An antibody Fv against a DUF370 domain protein

A tryptophan, the only one in the target sequence, sits on a strand at the binding site, just after a pair of glutamates. Around it lie arginines, small and aliphatic strand residues, and a helix bearing methionines. The target is a DUF370 domain-containing protein from Chloroflexota, of which this sequence may be one domain, and the binder is an antibody Fv.

Target sequence: MSSELIHVGFDNYLTLDRVLAVASPASAPMKRMVQRAKEQHRAIDLTSGRRTKAVVVMQEEWVTLIAITPETFHSRVSSMKHAAAD

Starting design: VH: EVQLVQSGRGLVRPGGSLRLSCAASGFTFSSHSMSWVRQGPGMGLEWVSTISDKGGYTYYVDSVKGRFTISRDNSKDTLFLHMTSLRAEDTAVYYCAKEGRRRPQRIGLVSWGQGTLVTVSS VL: DIVMTQSPSTLSASVGDRVTITCRASQSVLNLLAWYQQKPGKAPKLLMYKASNLQTGVPSRFSGSGSGTEFTLTISSLQTDDFATYYCQKLFFSPYTFGPGTKVEIK

A model of the two together, with the target as the first chain:
């Protein structure tokens, strides 16, 4: 199975095979997880300076900050999986 | 068939050291994270430590940090737990366990060894 | 650290009963939660992963639900093979803490 790239806005892409979950950055628990990742130097900023709209939870406690919503991310993943199954 | 065969039981005095081993077969060892989980007499399960598939990331429960070291030898398909400064509270059955390999999902511990009894006693 | 709790700590049930076990996390663990079954003298066995996905070889009478801070494991019609202790485990961020367990006993 090849690693697939998903567009996450502003010419930024992620390899889908490392993604565990995608969630809103808004809640206090999620903000704490992002802070922990930053302190551990395991945070990647792919917002291109825009407001963070989703946090991508990655393997090995890495997080990636992106400027598209969790809903948009899931929609793009679903489109990729549907097309691959055909 | 996946097999995880653990080293035999250990009896150690407080302050002593012990190295546990777990020999893997039936799967590509270097593609899976591995964990140690312990269970004290009459107690529930306690996660102890996890090591990533290539060994680059290790994680420990706070009560063992600085005393226990998880390691792996991917050329020999073997997982280790080096335990030092052992305490009575470390008395438990220690299980090695294999994490599932459905990337990127965190599946949990899909295969378990038979357990090694470690007794820390005067 | 995220505290994991389970309820009830013990329950008594008869064959054929519907059984529900609850696991709670003190903070959100998203859906990164696993369930295990353990019988006396045996290593645990994985039942569910990512809260609601049934592990291969596990009977379909087991199901899981929940996300965030509250999760349930349900056995739709309890069988004799199901008398055991059940543990949840969070897999979000370390520590990868287990819940304290729920013992399911014969009534």
């Amino acid at each position: 199975m090849s690693s697939e790239l998903i567009h996450v806005g502003f010419d930024n892409y992620l390899t889908l095979d490392r993604v565990l979950a995608v969630a809103s950055p808004a809640s206090a628990p999620m903000k704490r997880m992002v802070q922990r990742a930053k302190e551990q130097h395991r945070a990647i900023d792919l917002t291109s300076g825009r407001r963070t709209k989703a946090v991508v939870v990655m393997q090995e406690e890495w997080v990636t900050l992106i400027a598209i919503t969790p809903e948009t991310f899931h929609s793009r993943v679903s489109s990729m999986k549907h097309a691959a199954a055909d | 068939e996946v097999q995880l065969v653990q080293s035999g039981r250990g009896l150690v005095r407080p302050g002593g050291s012990l190295r546990l081993s777990c020999a893997a077969s039936g799967f590509t060892f270097s593609s899976h994270s591995m964990s140690w989980v312990r269970q004290g007499p009459g107690m529930g399960l306690e996660w102890v430590s996890t090591i990533s598939d290539k060994g680059g990331y290790t994680y420990y429960v706070d009560s063992v940090k600085g005393r226990f070291t998880i390691s792996r030898d991917n050329s020999k398909d073997t997982l280790f737990l080096h335990m030092t400064s052992l305490r009575a509270e470390d008395t438990a059955v220690y299980y090695c366990a294999k994490e599932g390999r459905r990337r990127p999902q965190r599946i949990g511990l899909v295969s378990w060894g038979q357990g090694t009894l470690v007794t820390v006693s005067s | 650290d995220i505290v994991m709790t389970q309820s009830p700590s013990t329950l008594s049930a008869s064959v054929g009963d519907r059984v529900t076990i609850t696991c709670r996390a003190s903070q959100s663990v998203l859906n990164l939660l696993a369930w295990y079954q353990q019988k006396p003298g045996k290593a645990p066995k994985l039942l569910m992963y990512k809260a609601s996905n049934l592990q291969t070889g596990v009977p379909s009478r087991f199901s899981g639900s929940g996300s965030g801070t509250e999760f349930t494991l349900t056995i739709s019609s309890l069988q004799t093979d199901d008398f055991a202790t059940y543990y949840c485990q969070k897999l979000f961020f370390s520590p990868y803490t287990f819940g304290p367990g729920t013992k399911v006993e014969i009534k």

Numbering runs sequentially along each chain and follows no antibody scheme. The prefixes H: and L: mark the binder's heavy and light chains, and residues without a prefix belong to the target. All structures and outcomes here come from computation, and none has been measured in an experiment.

In the starting model, H:Tyr57 of CDR-H2 hydrogen bonds to the tryptophan, Trp62, and lies against Arg42 and Glu60. H:Tyr59 hydrogen bonds to Arg42 and Glu60 and touches Glu61, while H:Pro104 of CDR-H3 rests on Asp17, Arg18 and Val19. In CDR-L3, L:Phe92 covers Met33 and Val57, L:Phe93 meets Met33, Arg36 and Glu61, and L:Ser94 hydrogen bonds to Arg36 and Glu61. Each design makes one mutation in the incumbent, the best design so far, and is compared with it.

The first design changes L:leucine 30 to tyrosine, and predicted affinity stays about level. This CDR-L1 leucine only grazes Ala21, Ala23, Met30 and Val57, a nonpolar patch formed by strands and helix. The tyrosine settles against Ala23 and Met30, and elsewhere H:Arg106 gains a salt bridge with Glu60. These added contacts bring no clear benefit, and the starting design remains the incumbent.

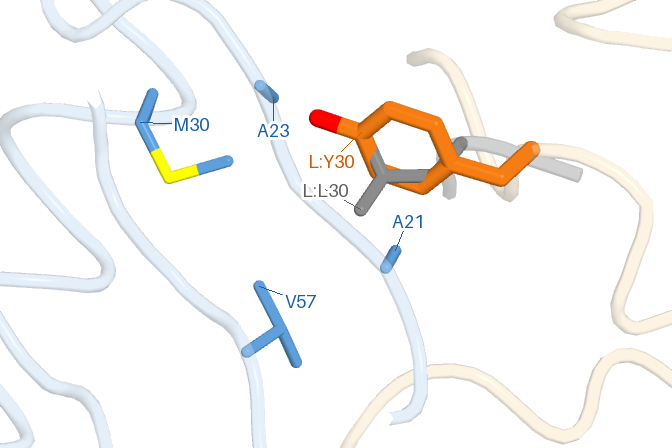
L:leucine 30 to tyrosine beside Ala21, Ala23, Met30 and Val57, with the old side chain in gray, the new one in orange and target residues in blue. These views use one predicted model apiece and draw its polar contacts as dashes; the text counts only contacts that most of the models share.

Mutating L:phenylalanine 92 to valine is computed to be strongly unfavorable. The phenylalanine lies on Met33 and Val57, whereas the valine variant yields no reliable pose from which to read contacts. Valine is short and branches next to the backbone, so it may fail to reach the methionine or may disturb CDR-L3. The mutation is dropped.

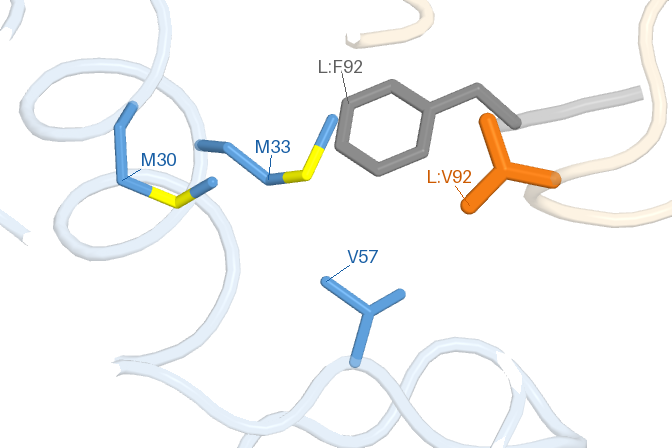
L:phenylalanine 92 to valine, with Met30, Met33 and Val57.

With H:proline 104 to phenylalanine, the prediction hardly moves. The proline's contacts with Asp17, Arg18 and Val19 give way to packing of the phenyl ring on Leu16, and L:Leu30 now rests on Ala23. One set of contacts seems to be traded for another of similar worth, and the proline stays.

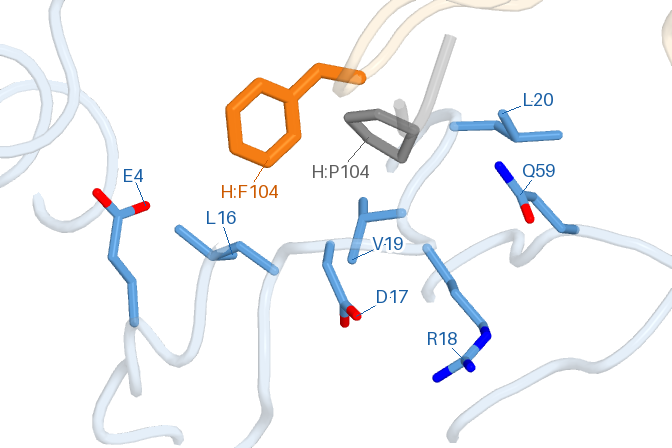
H:proline 104 to phenylalanine, shown with Leu16, Asp17, Arg18, Val19 and nearby target residues.

Changing L:phenylalanine 92 to asparagine leaves the design even with the incumbent in the prediction. Asparagine keeps the contact with Met33 but not the one with Val57. Meanwhile H:Arg103 gains a hydrogen bond to the backbone of Ser2, L:Ser28 meets Pro29, and L:Leu32 meets Leu20, which may offset the loss. Since polar asparagine is tolerated and nonpolar valine is not, shape appears to matter here as well as hydrophobicity. The incumbent stands.

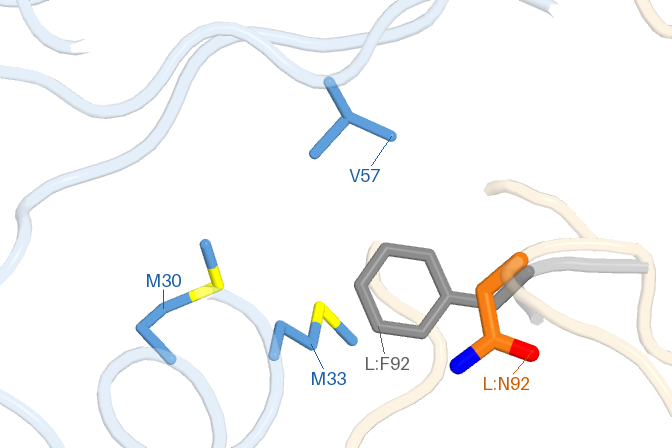
L:phenylalanine 92 to asparagine, near Met30, Met33 and Val57.

The mutation of L:leucine 32 to phenylalanine is computed to be neutral. Where this CDR-L1 leucine just brushes Leu20, the larger ring lies against both Leu20 and Ala21. However, L:Phe92 loses its contact with Val57, so the gain on one strand may be paid for on another. The leucine is retained.

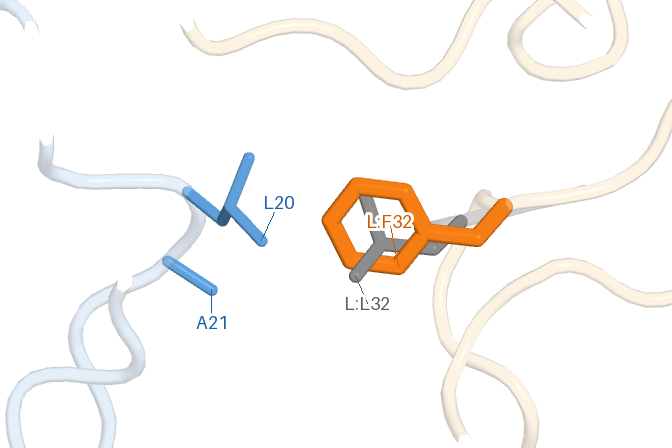
L:leucine 32 to phenylalanine, next to Leu20 and Ala21.

When the design takes H:tyrosine 57 to lysine, predicted affinity falls sharply. The tyrosine offers a flat face to Arg42 and Glu60 and a hydrogen bond to Trp62, and with lysine the complex cannot be modelled with confidence. A positive charge might seem to suit Glu60, but it would also lie near Arg42, and a flexible chain is probably a poor replacement for the ring. The lysine is discarded.

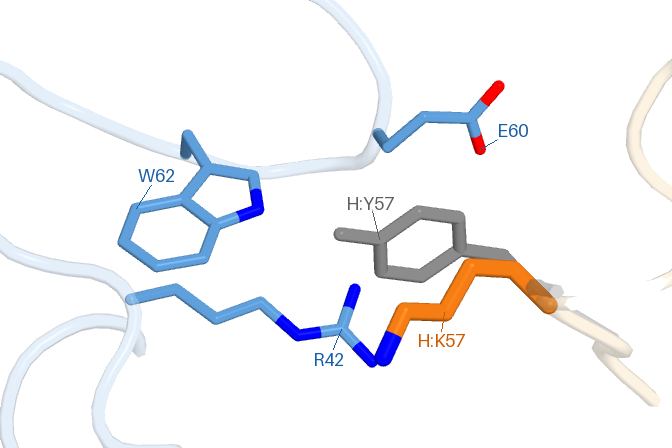
H:tyrosine 57 to lysine, with the variant laid onto the earlier design's pose beside Arg42, Glu60 and Trp62.

The design carrying L:leucine 30 to phenylalanine comes out ahead in the prediction. The leucine's glancing contacts become firm packing on Ala21, Ala23 and Met30. Alanines leave room for a large side chain, and methionine sits well against an aromatic face. Tyrosine packs on Ala23 and Met30 but not on Ala21, and gives no gain, which suggests that its hydroxyl keeps the ring from seating as well on this nonpolar surface. The L:Phe30 design becomes the incumbent.

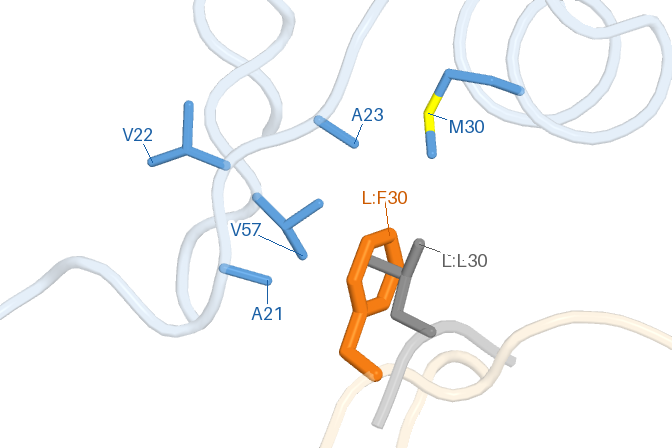
L:leucine 30 to phenylalanine, with Ala21, Val22, Ala23, Met30 and Val57.

On this background, H:arginine 106 to asparagine makes little difference to predicted affinity. The CDR-H3 arginine leans on Leu20, and the asparagine does the same. Neither the positive charge nor the full length of the side chain seems necessary for that contact. With nothing gained, the arginine stays.

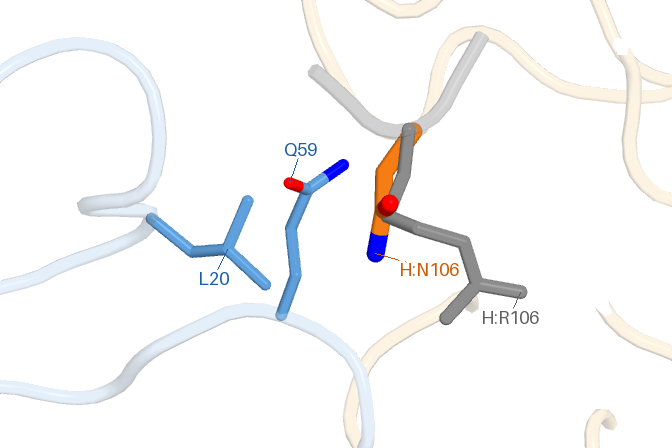
H:arginine 106 to asparagine, beside Leu20 and Gln59.

Taking L:leucine 91 to glycine puts the design behind in the prediction. Neither residue makes a lasting contact with the target from this CDR-L3 position, yet H:Arg106 in the other chain loses its packing on Leu20. The effect is presumably indirect: the leucine may support the neighboring loops, while glycine leaves a gap and a looser backbone. The mutation is not kept.

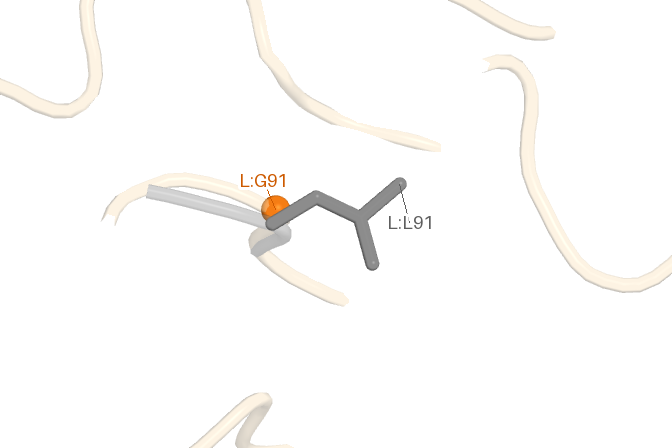
L:leucine 91 to glycine, with no target residue close enough to be drawn.

With L:phenylalanine 92 to leucine, predicted affinity rises. The leucine holds on to Met33 but gives up Val57, which L:Phe30 now contacts. A plausible reading is that the smaller side chain makes room for the ring at L:30 while remaining a good nonpolar partner for methionine. Like phenylalanine and asparagine, and unlike valine, leucine branches one carbon farther from the backbone, which may be the shape this position needs. It is tried only alongside L:Phe30, so its benefit may depend on that residue. The design with both mutations is the new incumbent.

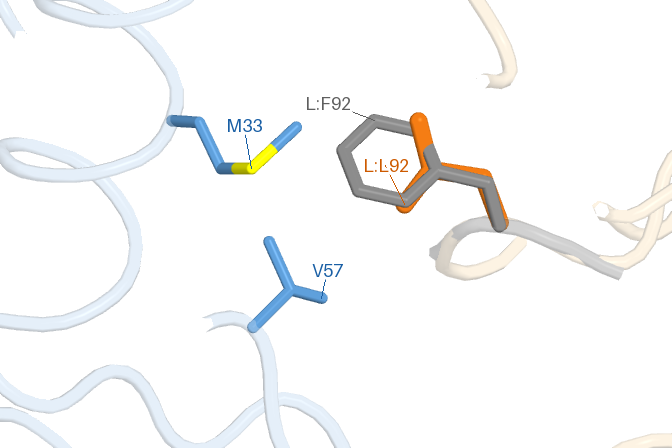
L:phenylalanine 92 to leucine, with Met33 and Val57.

Exchanging H:arginine 103 to lysine has no appreciable effect in the prediction. The CDR-H3 arginine only skims Ser2 and Asp17, whereas the lysine lies against Asp17 and forms a salt bridge with it. Such a pair can be worth little, because both charges give up favorable interactions with water to form it, and that may be the case here. The incumbent is unchanged.

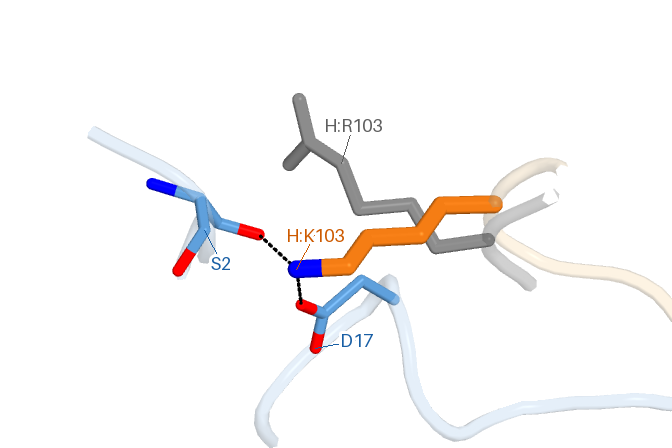
H:arginine 103 to lysine, near Ser2 and Asp17.

The design with H:arginine 106 to phenylalanine comes out far behind in the prediction. A phenyl ring might look like a natural partner for Leu20, on which the arginine rests, but the pose shifts and the ring ends up only grazing His41. L:Phe30 also loses Val57. As asparagine is tolerated, the lost charge is an unlikely cause; more probably the rigid, bulky ring does not fit the original arrangement. The mutation is rejected.

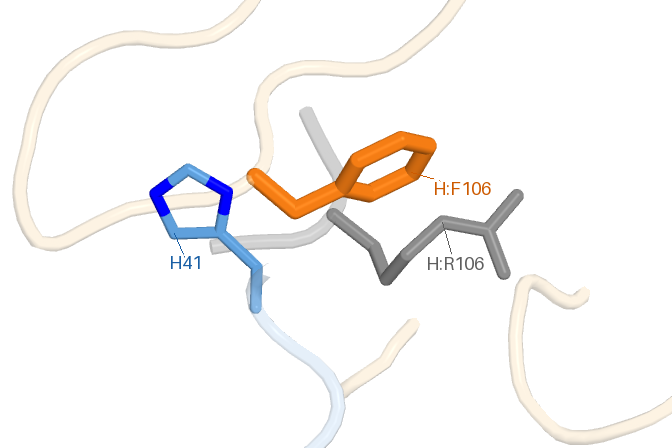
H:arginine 106 to phenylalanine, with the old binder laid onto the new pose and His41 drawn.

For H:valine 110 to isoleucine, computed affinity holds steady. Neither side chain at this CDR-H3 position stays in touch with the target, and the extra carbon is a conservative addition. The valine remains.

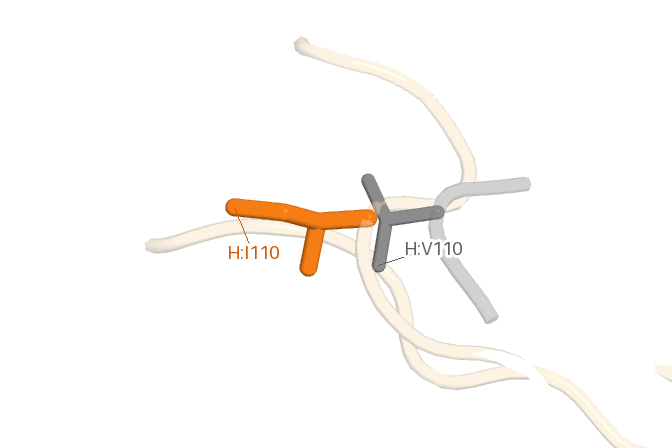
H:valine 110 to isoleucine, with no target residue near enough to appear.

Mutating H:lysine 54 to leucine is computed to be neither favorable nor unfavorable. The position is in CDR-H2, close in sequence to the contacting tyrosines, but neither lysine nor leucine engages the target consistently. Even the removal of a charge seems to pass unnoticed there, and the incumbent is kept.

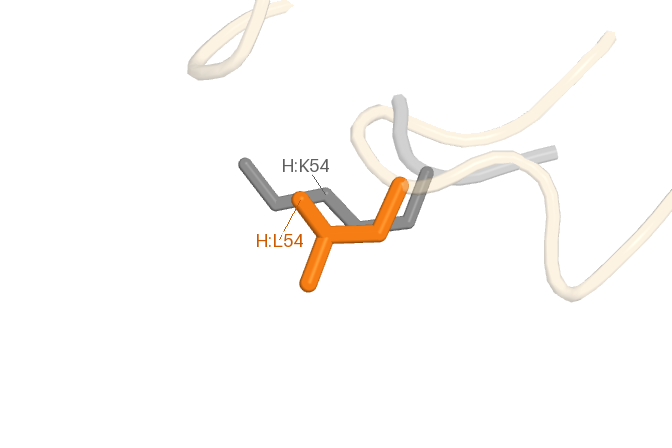
H:lysine 54 to leucine, with no target residue within drawing range.

H:arginine 106 to asparagine returns, now in the presence of L:Leu92, and predicted affinity is again essentially unchanged. This time the asparagine loses the arginine's contact with Leu20 and finds no stable partner. H:Pro104 takes up Leu20 and L:Phe93 gains Val57, so other residues appear able to compensate. The arginine is retained.

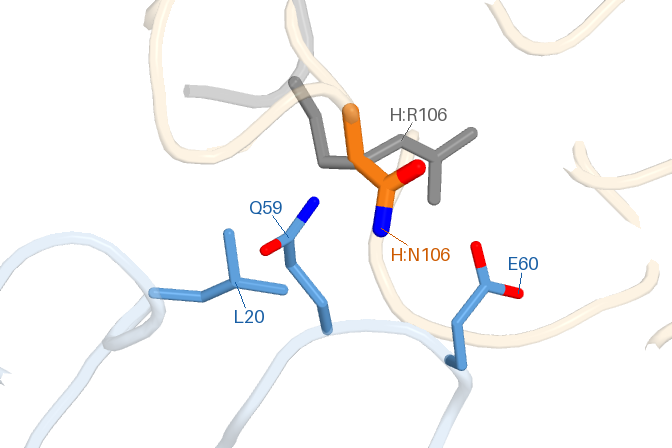
H:arginine 106 to asparagine, shown with Leu20, Gln59 and Glu60.

Changing L:serine 94 to asparagine is computed to be unfavorable. The serine hydrogen bonds to Arg36 and Glu61 through both its backbone and its side chain. With asparagine, only a backbone bond to Glu61 survives, and L:Phe93 loses Arg36 while picking up Val57. The short hydroxyl probably fits this charged pair in a way that the longer amide cannot, although both are polar. The serine stays.

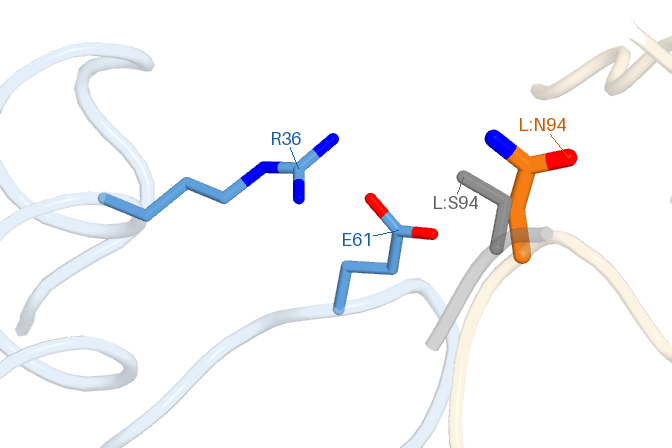
L:serine 94 to asparagine, beside Arg36 and Glu61.

With H:tyrosine 57 to serine, predicted affinity falls steeply. Serine hydrogen bonds to Arg42 and Glu60, but the ring's packing on them and the bond to Trp62 are gone. H:Asp53 comes close to the like charge of Glu60, H:Tyr59 trades its bond to that glutamate's side chain for one to its backbone, and L:Phe30 loses Val57 as L:Phe93 gains it. Taken with the lysine result, this suggests that polar groups alone cannot stand in for the tyrosine's size and shape. The mutation is dropped.

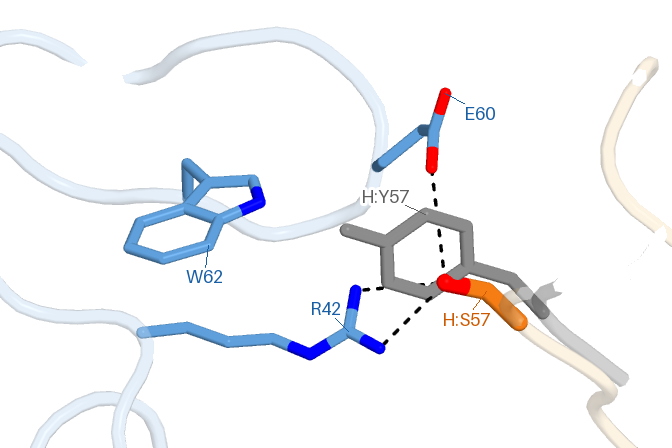
H:tyrosine 57 to serine, with Arg42, Glu60 and Trp62.

The best design overall carries L:leucine 30 to phenylalanine and L:phenylalanine 92 to leucine, with the heavy chain unchanged. It comes out far ahead of the starting design in the prediction, although its interface is modelled with only moderate confidence.

Final design: VH: EVQLVQSGRGLVRPGGSLRLSCAASGFTFSSHSMSWVRQGPGMGLEWVSTISDKGGYTYYVDSVKGRFTISRDNSKDTLFLHMTSLRAEDTAVYYCAKEGRRRPQRIGLVSWGQGTLVTVSS VL: DIVMTQSPSTLSASVGDRVTITCRASQSVFNLLAWYQQKPGKAPKLLMYKASNLQTGVPSRFSGSGSGTEFTLTISSLQTDDFATYYCQKLLFSPYTFGPGTKVEIK

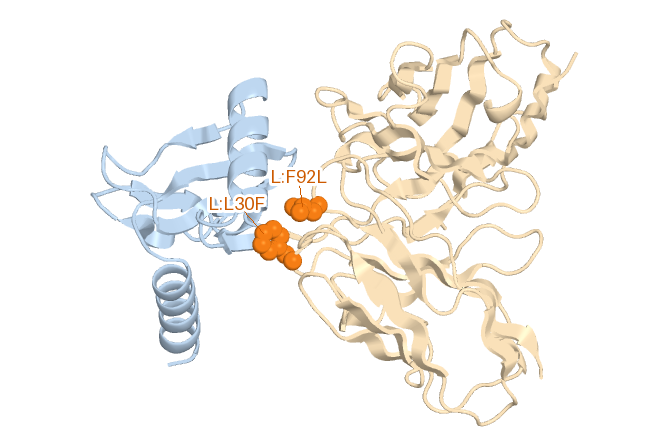
The whole final complex, with the target in pale blue, the binder in pale orange and the side chains that differ from the start as orange spheres.

The predictions favor a binder that fills the target's nonpolar patch while preserving the contacts with its charged residues. On the patch, they favor phenylalanine at L:30, covering Ala21, Ala23, Met30 and Val57, together with leucine at L:92 against Met33. On the charged side, they favor tyrosine at H:57, packed on Arg42 and Glu60 and bonded to Trp62, and the small hydroxyl of L:Ser94 at Arg36 and Glu61. H:Tyr59 and L:Phe93 also carry the modelled interface, but neither is varied here.

The predictions disfavor lysine or serine at H:57, valine at L:92, asparagine at L:94, phenylalanine at H:106, and glycine at L:91, even though that position makes no steady contact with the target. The substitutions tried at H:54, H:103, H:104, H:110 and L:32 are tolerated without computed gain, even when they add a salt bridge or a larger ring. What is expected to improve binding here is a close fit of nonpolar side chains to the target's alanines, methionines and valine.